Side-chain swaps in a nanobody modelled against a nuclear transport factor 2 family protein

Target, a nuclear transport factor 2 family protein from Bacteroidota: MNKMKILTIVLLSLLSCKLSAQQQDKELIKQTIEIYFDGWMTGDTSKIGKVMHSTCNLKTIKENEVVVIDRKSYLSRFKLRPKLENSFGRLISINVTGRTASAKCEIEIPERIFTDYFNMMKLNDEWYIVDKISTNILKIK

Starting binder, a nanobody (VHH) of 115 residues: QLQLVESGGGLVQAGGSMRLSCAASRNLFLDTMGWHRQAPGKQRELVAKIIDDIITYADSVKGRFTISRDNTKNTVYLQMNSLKVEDTAVYYCAATELLVGADYWGQGTQVTVSS

In the starting model, the nanobody's complementarity-determining loops (CDRs) covered a site of mixed hydrophobic and basic character. Binder Phe29 in CDR1 lay on target strand residues Thr60, Lys62, Val67 and Ile69, CDR2 reached target Leu138, and CDR3 ran along target Arg77, in a helix, and the loop after it. Binder Asp31 and Asp52 formed salt bridges with target Arg112, and binder Glu97 formed one with target Arg77.

All structures and binding outcomes were computational estimates, and none was measured. Numbering is sequential along each chain and follows no antibody scheme. At each step, a script made one or more swaps in the best binder so far, termed the template.

Step 1 assessed the L28I variant, which was predicted to bind less strongly than the template. Binder Leu28 in CDR1 had rested against target Lys62, whereas the variant could not be placed reliably. Isoleucine branches closer to the backbone, which may have disturbed the loop, but no new contacts were available to confirm this.

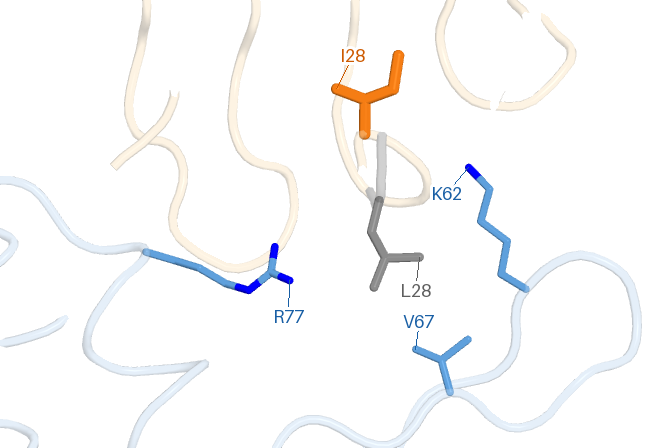
The L28I swap, with the old side chain in gray, the new one in orange, and target Lys62, Val67 and Arg77 in blue. The close-ups each come from a single predicted structure, whose polar contacts are dashed; the text counts only contacts that most of the models share.

In step 2, the prediction for D31Y amounted to a setback. Binder Asp31 in CDR1 had leaned on target Arg112 and paired with its charge, and no dependable binding mode emerged with tyrosine. A bulky neutral ring probably suited these basic surroundings less well than a small acid.

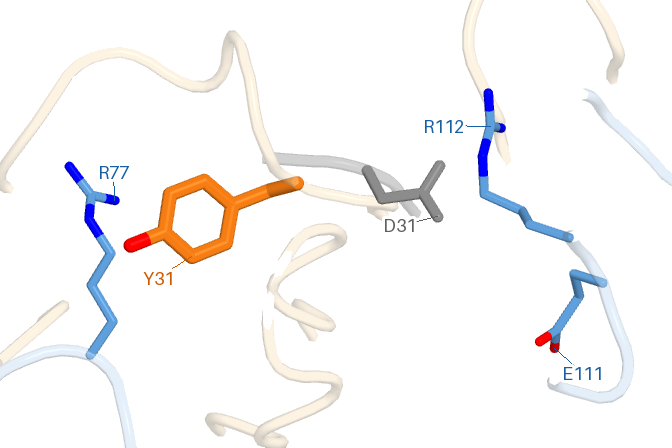
The D31Y swap with target Arg77, Glu111 and Arg112.

As modelled in step 3, L98Q with L99I made little difference to binding, and the template was kept. In CDR3, Leu98 had touched target Arg112 and Phe114; Gln98 kept only Arg112, adding a hydrogen bond to it. Binder Ile99 stayed on target Arg77, exchanged Ile69 for Tyr74 and made a backbone hydrogen bond to Trp40. Elsewhere, binder Phe29 lost some packing and Asp31 its salt bridge, so gains and losses may have cancelled.

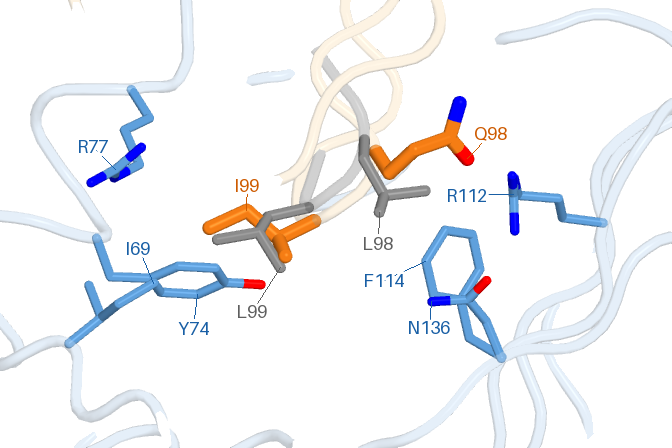
The L98Q and L99I swaps with target Ile69, Tyr74, Arg77, Arg112 and Phe114.

For V100M in step 4, predicted binding was much lower. Binder Val100 in CDR3 had nestled against target Arg77 and Phe78, with a backbone hydrogen bond to Arg81. The variant had no convincing placement, suggesting that a long side chain fitted this position less readily than a compact one.

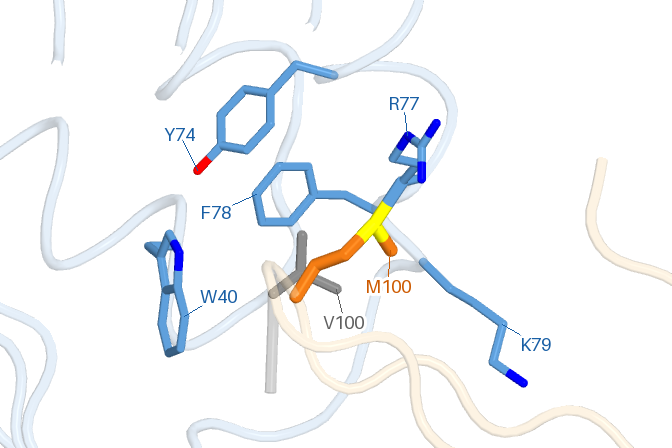
The V100M swap with target Trp40, Tyr74, Arg77 and Phe78.

In step 5, the expected effect of D31W with V100W on affinity was strongly detrimental. Large indole rings replaced both the acid facing target Arg112 and the valine beside target Phe78, and the model settled on no clear complex. Crowding was plausible, although neither swap could be blamed individually.

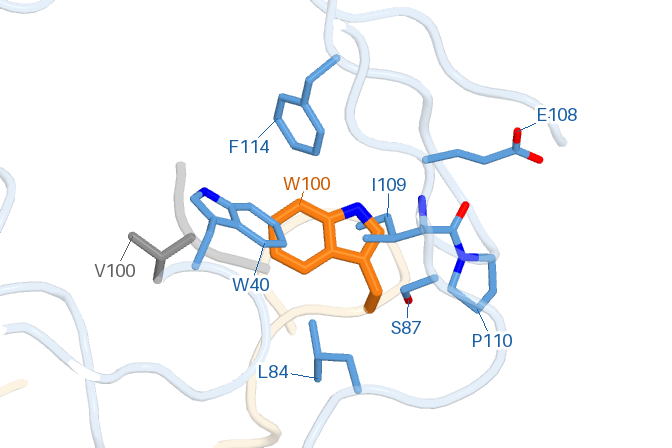
The V100W swap, with the variant laid onto the template's pose, near target Trp40, Leu84, Ile109 and Phe114.

Step 6 assessed the F29H variant, which was computed to bind less strongly than the template. Binder Phe29 had covered target Thr60, Lys62, Val67 and Ile69, while the variant's position was uncertain. The more polar histidine was presumably a poorer partner for this largely nonpolar patch.

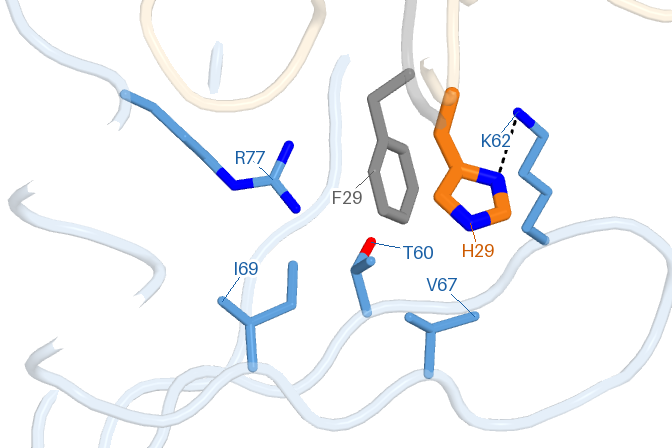
The F29H swap with target Thr60, Lys62, Val67 and Ile69.

In step 7, I54R with L99V came out as a predicted setback. In CDR2, Ile54 had only grazed target Leu138 and Ile140, whereas Arg54 packed against Leu138. Binder Val99 kept target Ile69 and gained Tyr74 and a backbone hydrogen bond to Trp40, but lost Arg77. Valine's shorter reach may have mattered, though the swaps were not separated.

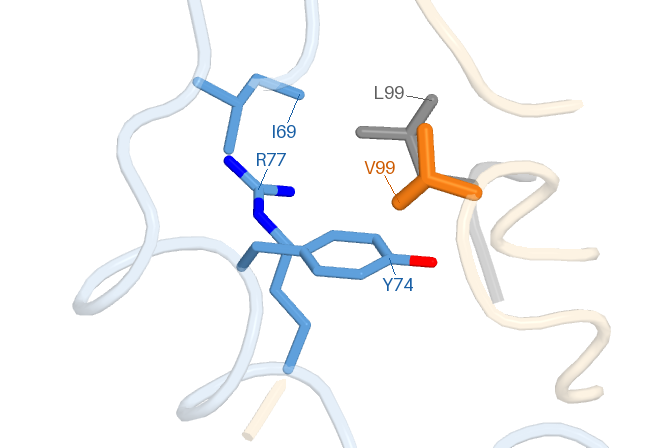
The L99V swap with target Ile69, Tyr74 and Arg77.

As modelled in step 8, the combination of D31W, T32N, I51S and V100Y was a large loss for binding. Binder Thr32 had lacked a steady partner, but Asp31 had engaged target Arg112, binder Ile51 target Glu111 and Leu138, and binder Val100 target Arg77 and Phe78. No reliable complex was obtained; lost charge, lost packing and added bulk could each have contributed.

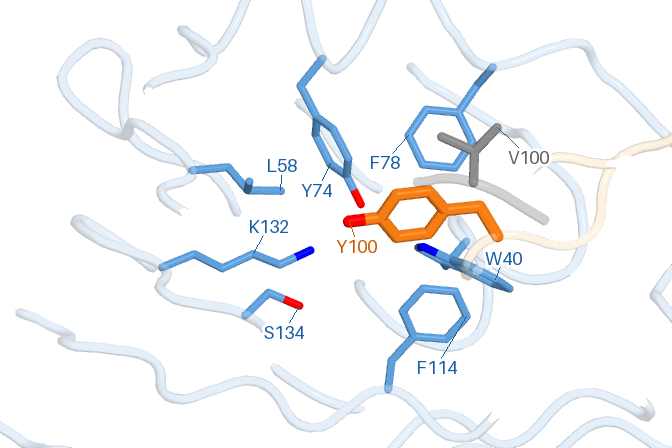
The V100Y swap, with the variant laid onto the template's pose, near target Trp40, Leu58, Tyr74 and Phe78.

For N27F with D52T in step 9, predicted binding was steady, and the starting design remained the template. Binder Asn27 had brushed target Lys62, and Phe27 found no lasting partner. Binder Thr52 only skimmed target Arg112 and Leu138, giving up the aspartate's salt bridge and packing. Those contacts therefore seemed dispensable, unless the other swap compensated.

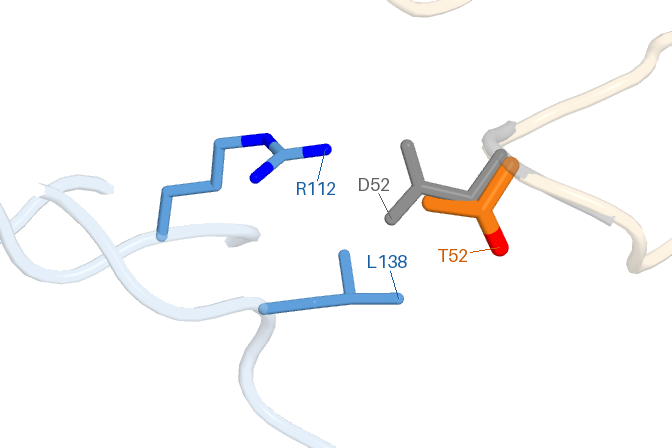
The D52T swap with target Arg112 and Leu138.

In step 10, the expected effect of L98V with G101I on affinity was beneficial, and both swaps entered the template. Gly101 in CDR3 had offered only a backbone hydrogen bond to target Arg81; isoleucine kept it and reached target Trp40, Leu84, Ile109 and Phe114. Binder Val98 retained target Arg112 but left Phe114. Binder Asp103 gained a backbone hydrogen bond to target Lys79, while binder Lys49 lost a salt bridge to target Glu111. Filling the hydrophobic pocket was a likely source of the gain, perhaps with the smaller valine making room.

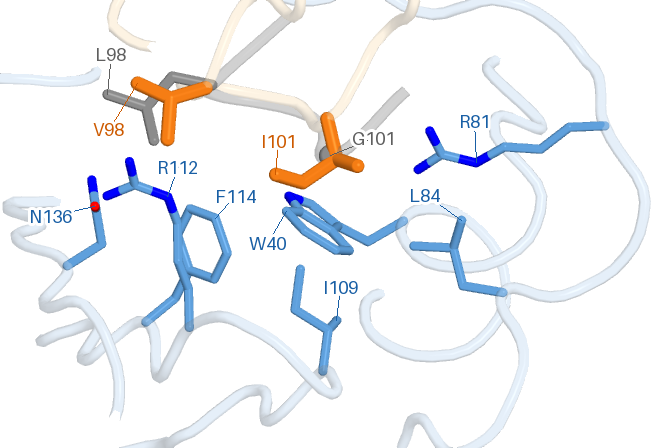
The G101I and L98V swaps with target Trp40, Arg81, Leu84, Ile109, Arg112 and Phe114.

Step 11 assessed the V100L variant, which was predicted to bind far less strongly than the new template. Binder Val100 had sat among target Tyr74, Arg77 and Phe78, and the leucine variant could not be positioned with confidence. Both residues are hydrophobic, so size or branching was the likelier cause.

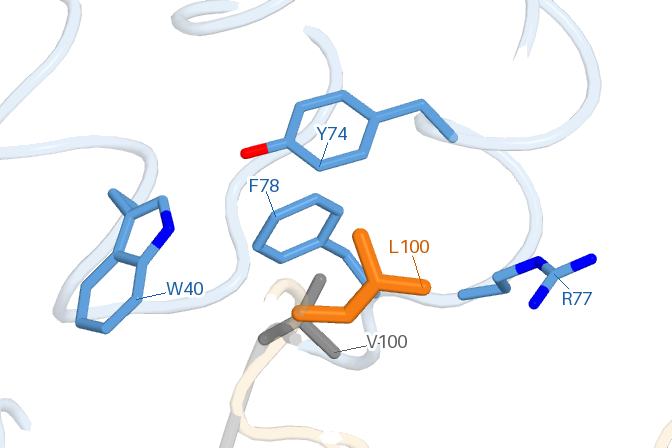
The V100L swap with target Trp40, Tyr74, Arg77 and Phe78.

In step 12, the prediction for F29I, I54R, T56Y and V100T together was an improvement, and all were carried forward. Binder Thr100, shaped like valine but bearing a hydroxyl, kept contact with target Arg77, Phe78 and Arg81 and added a hydrogen bond to the Arg77 backbone. Binder Ile29 met target Lys62 in place of Thr60, Val67 and Ile69, while binder Leu30 settled onto target Thr60 and Lys62. Binder Arg54 made firmer contact with target Leu138, and position 56 remained without a steady partner. The new hydrogen bond may have helped, but no swap was isolated.

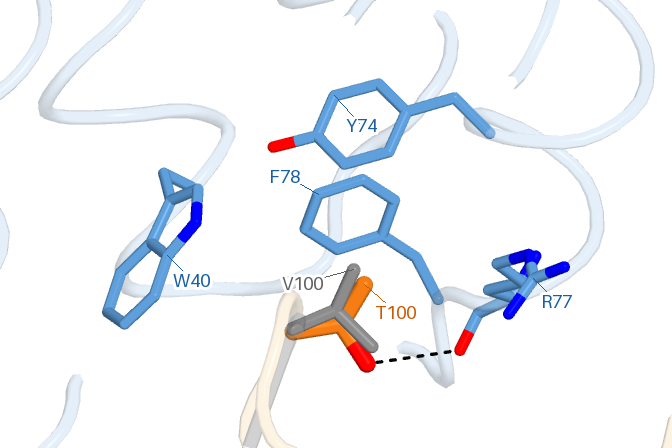
The V100T swap with target Trp40, Tyr74, Arg77 and Phe78.

As modelled in step 13, the set D53G, E97D, L99V and T100P was a large loss for binding. Binder Asp53 had lain near the like-charged target Glu63, and the CDR3 residues had engaged target Trp40, Leu58, Arg77, Phe78 and Arg81. The variant gave no trustworthy arrangement. Proline restricts the backbone and lacks both an amide hydrogen and threonine's hydroxyl, making it a plausible but unproven cause.

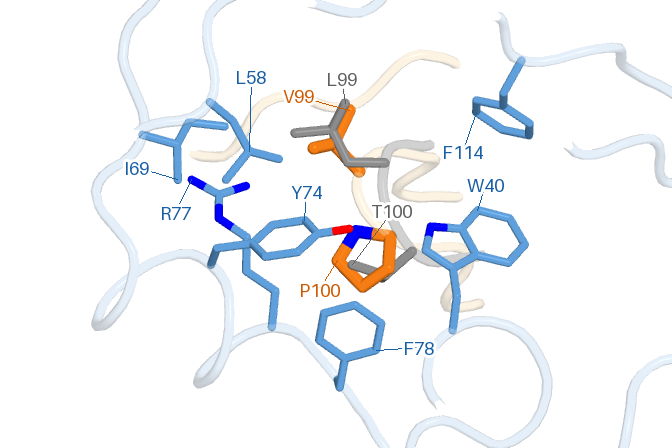
The T100P and L99V swaps with target Trp40, Leu58, Tyr74, Arg77 and Phe78.

For D53Y with T100M in step 14, predicted binding was lower. Binder Tyr53 removed the charge near target Glu63 but found no stable contact. Binder Met100 was accommodated this time, against target Tyr74, Arg77 and Phe78, yet lacked threonine's hydrogen bond to the Arg77 backbone. That loss, with reduced packing by binder Leu30, Asp52 and Leu99, may have explained the decline.

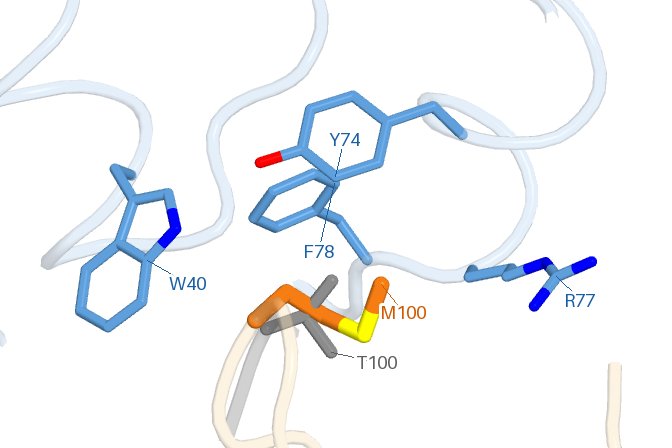
The T100M swap with target Trp40, Tyr74, Arg77 and Phe78.

In step 15, the expected effect of E97D on affinity was beneficial, and the swap joined the template. Like the glutamate before it, Asp97 in CDR3 lay against target Arg77 and formed a salt bridge with it. Binder Leu99 additionally gained packing against target Tyr74 and Arg77, suggesting that the shorter acid let the loop sit more snugly on the helix.

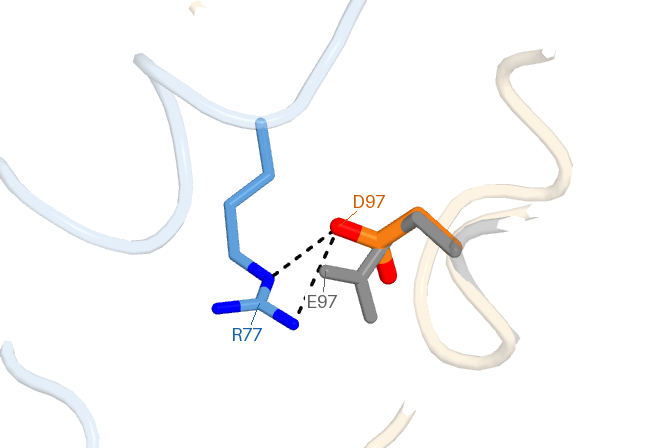
The E97D swap with target Arg77.

Step 16 assessed the L99D variant, which was computed to bind less strongly than the template. Binder Leu99 had contacted target Leu58, Ile69, Tyr74 and Arg77, with a backbone hydrogen bond to Trp40. Aspartate formed salt bridges with target Lys62 and Arg77 but kept only the Arg77 packing, and binder Gln1 and Tyr104 lost hydrogen bonds to the target backbone. The charge pairs apparently did not repay these losses.

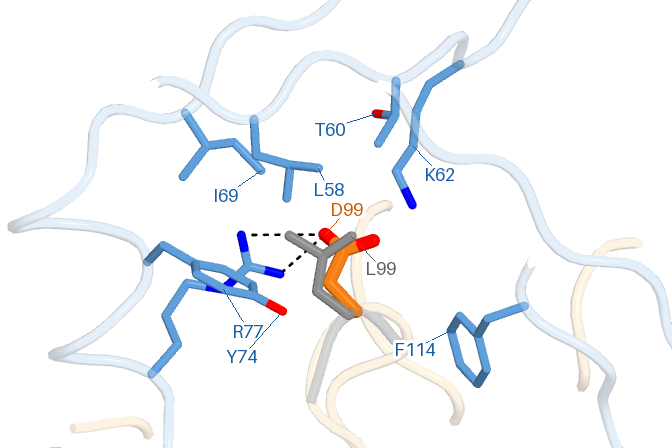
The L99D swap with target Leu58, Lys62, Ile69, Tyr74 and Arg77.

In step 17, L28I, T32S, I101G and D103P together amounted to a predicted setback. Binder positions 28 and 32 had little or no contact before or after, and Pro103 preserved the backbone hydrogen bond to target Lys79. Binder Gly101, however, gave up target Trp40, Ile109 and Phe114 and scarcely reached Arg81. The emptied pocket was the most evident explanation, though it was not tested alone.

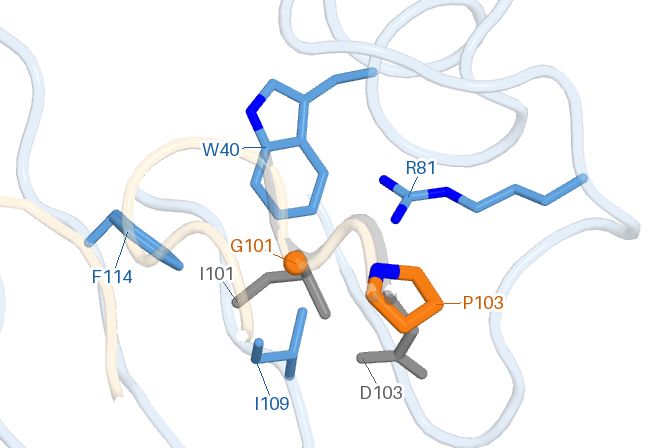
The I101G and D103P swaps with target Trp40, Arg81, Ile109 and Phe114.

As modelled in step 18, the combination of D31Y, D52T, Y56R and I101L was a loss for binding. Binder Leu101 reproduced the isoleucine's contacts, and Arg56, like the tyrosine, had no steady partner. Binder Asp31 had by then paired with target Arg77, against which tyrosine could only pack. Binder Thr52 lost the salt bridge to target Arg112 and the packing against Leu138. Removing both acids beside a basic site may have been responsible, although contacts of binder Leu30 and Val98 also changed.

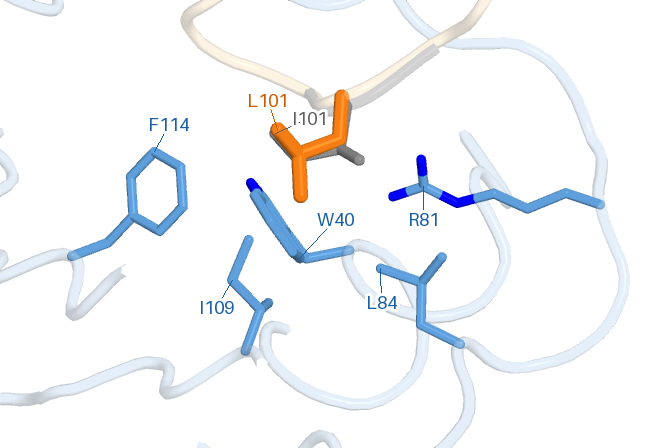
The I101L swap with target Trp40, Arg81, Ile109 and Phe114.

The best design overall was the template from step 15, carrying F29I, I54R, T56Y, E97D, L98V, V100T and G101I. It was predicted to bind far better than the starting nanobody, and its interface was modelled with confidence.

Final sequence: QLQLVESGGGLVQAGGSMRLSCAASRNLILDTMGWHRQAPGKQRELVAKIIDDRIYYADSVKGRFTISRDNTKNTVYLQMNSLKVEDTAVYYCAATDVLTIADYWGQGTQVTVSS

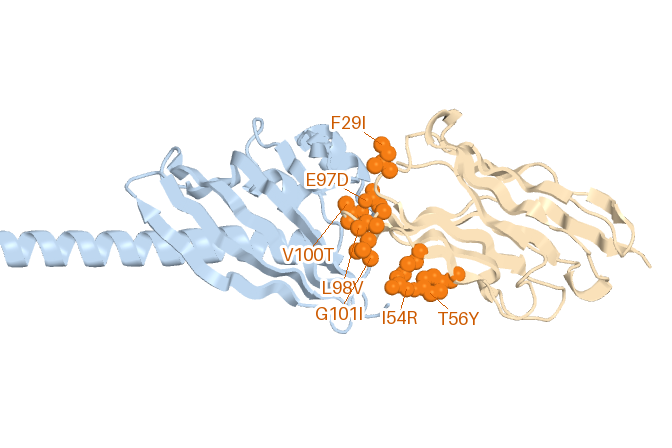
The whole final complex, with the target in pale blue, the binder in pale orange and the side chains that differ from the start as orange spheres.

Taken together, the predictions favored an interface carried by CDR3. They preferred a short acid at binder position 97 for target Arg77, and leucine at 99 for target Leu58, Ile69 and Tyr74. Position 100 suited a compact, beta-branched residue, with threonine able to bond to the target backbone. At 101 they favored an aliphatic side chain such as isoleucine against target Trp40, Ile109 and Phe114, accompanied by valine at 98. Hydrophobic residues at binder positions 29 and 30 and aspartate at 31 supported this core, while the case for aspartate at 52 and for the swaps at 54 and 56 was less clear. The predictions disfavored designs with larger residues or proline at 100, aspartate or valine at 99, glycine at 101, histidine at 29 or an aromatic ring at 31, and new salt bridges did not make up for lost hydrophobic packing at 99.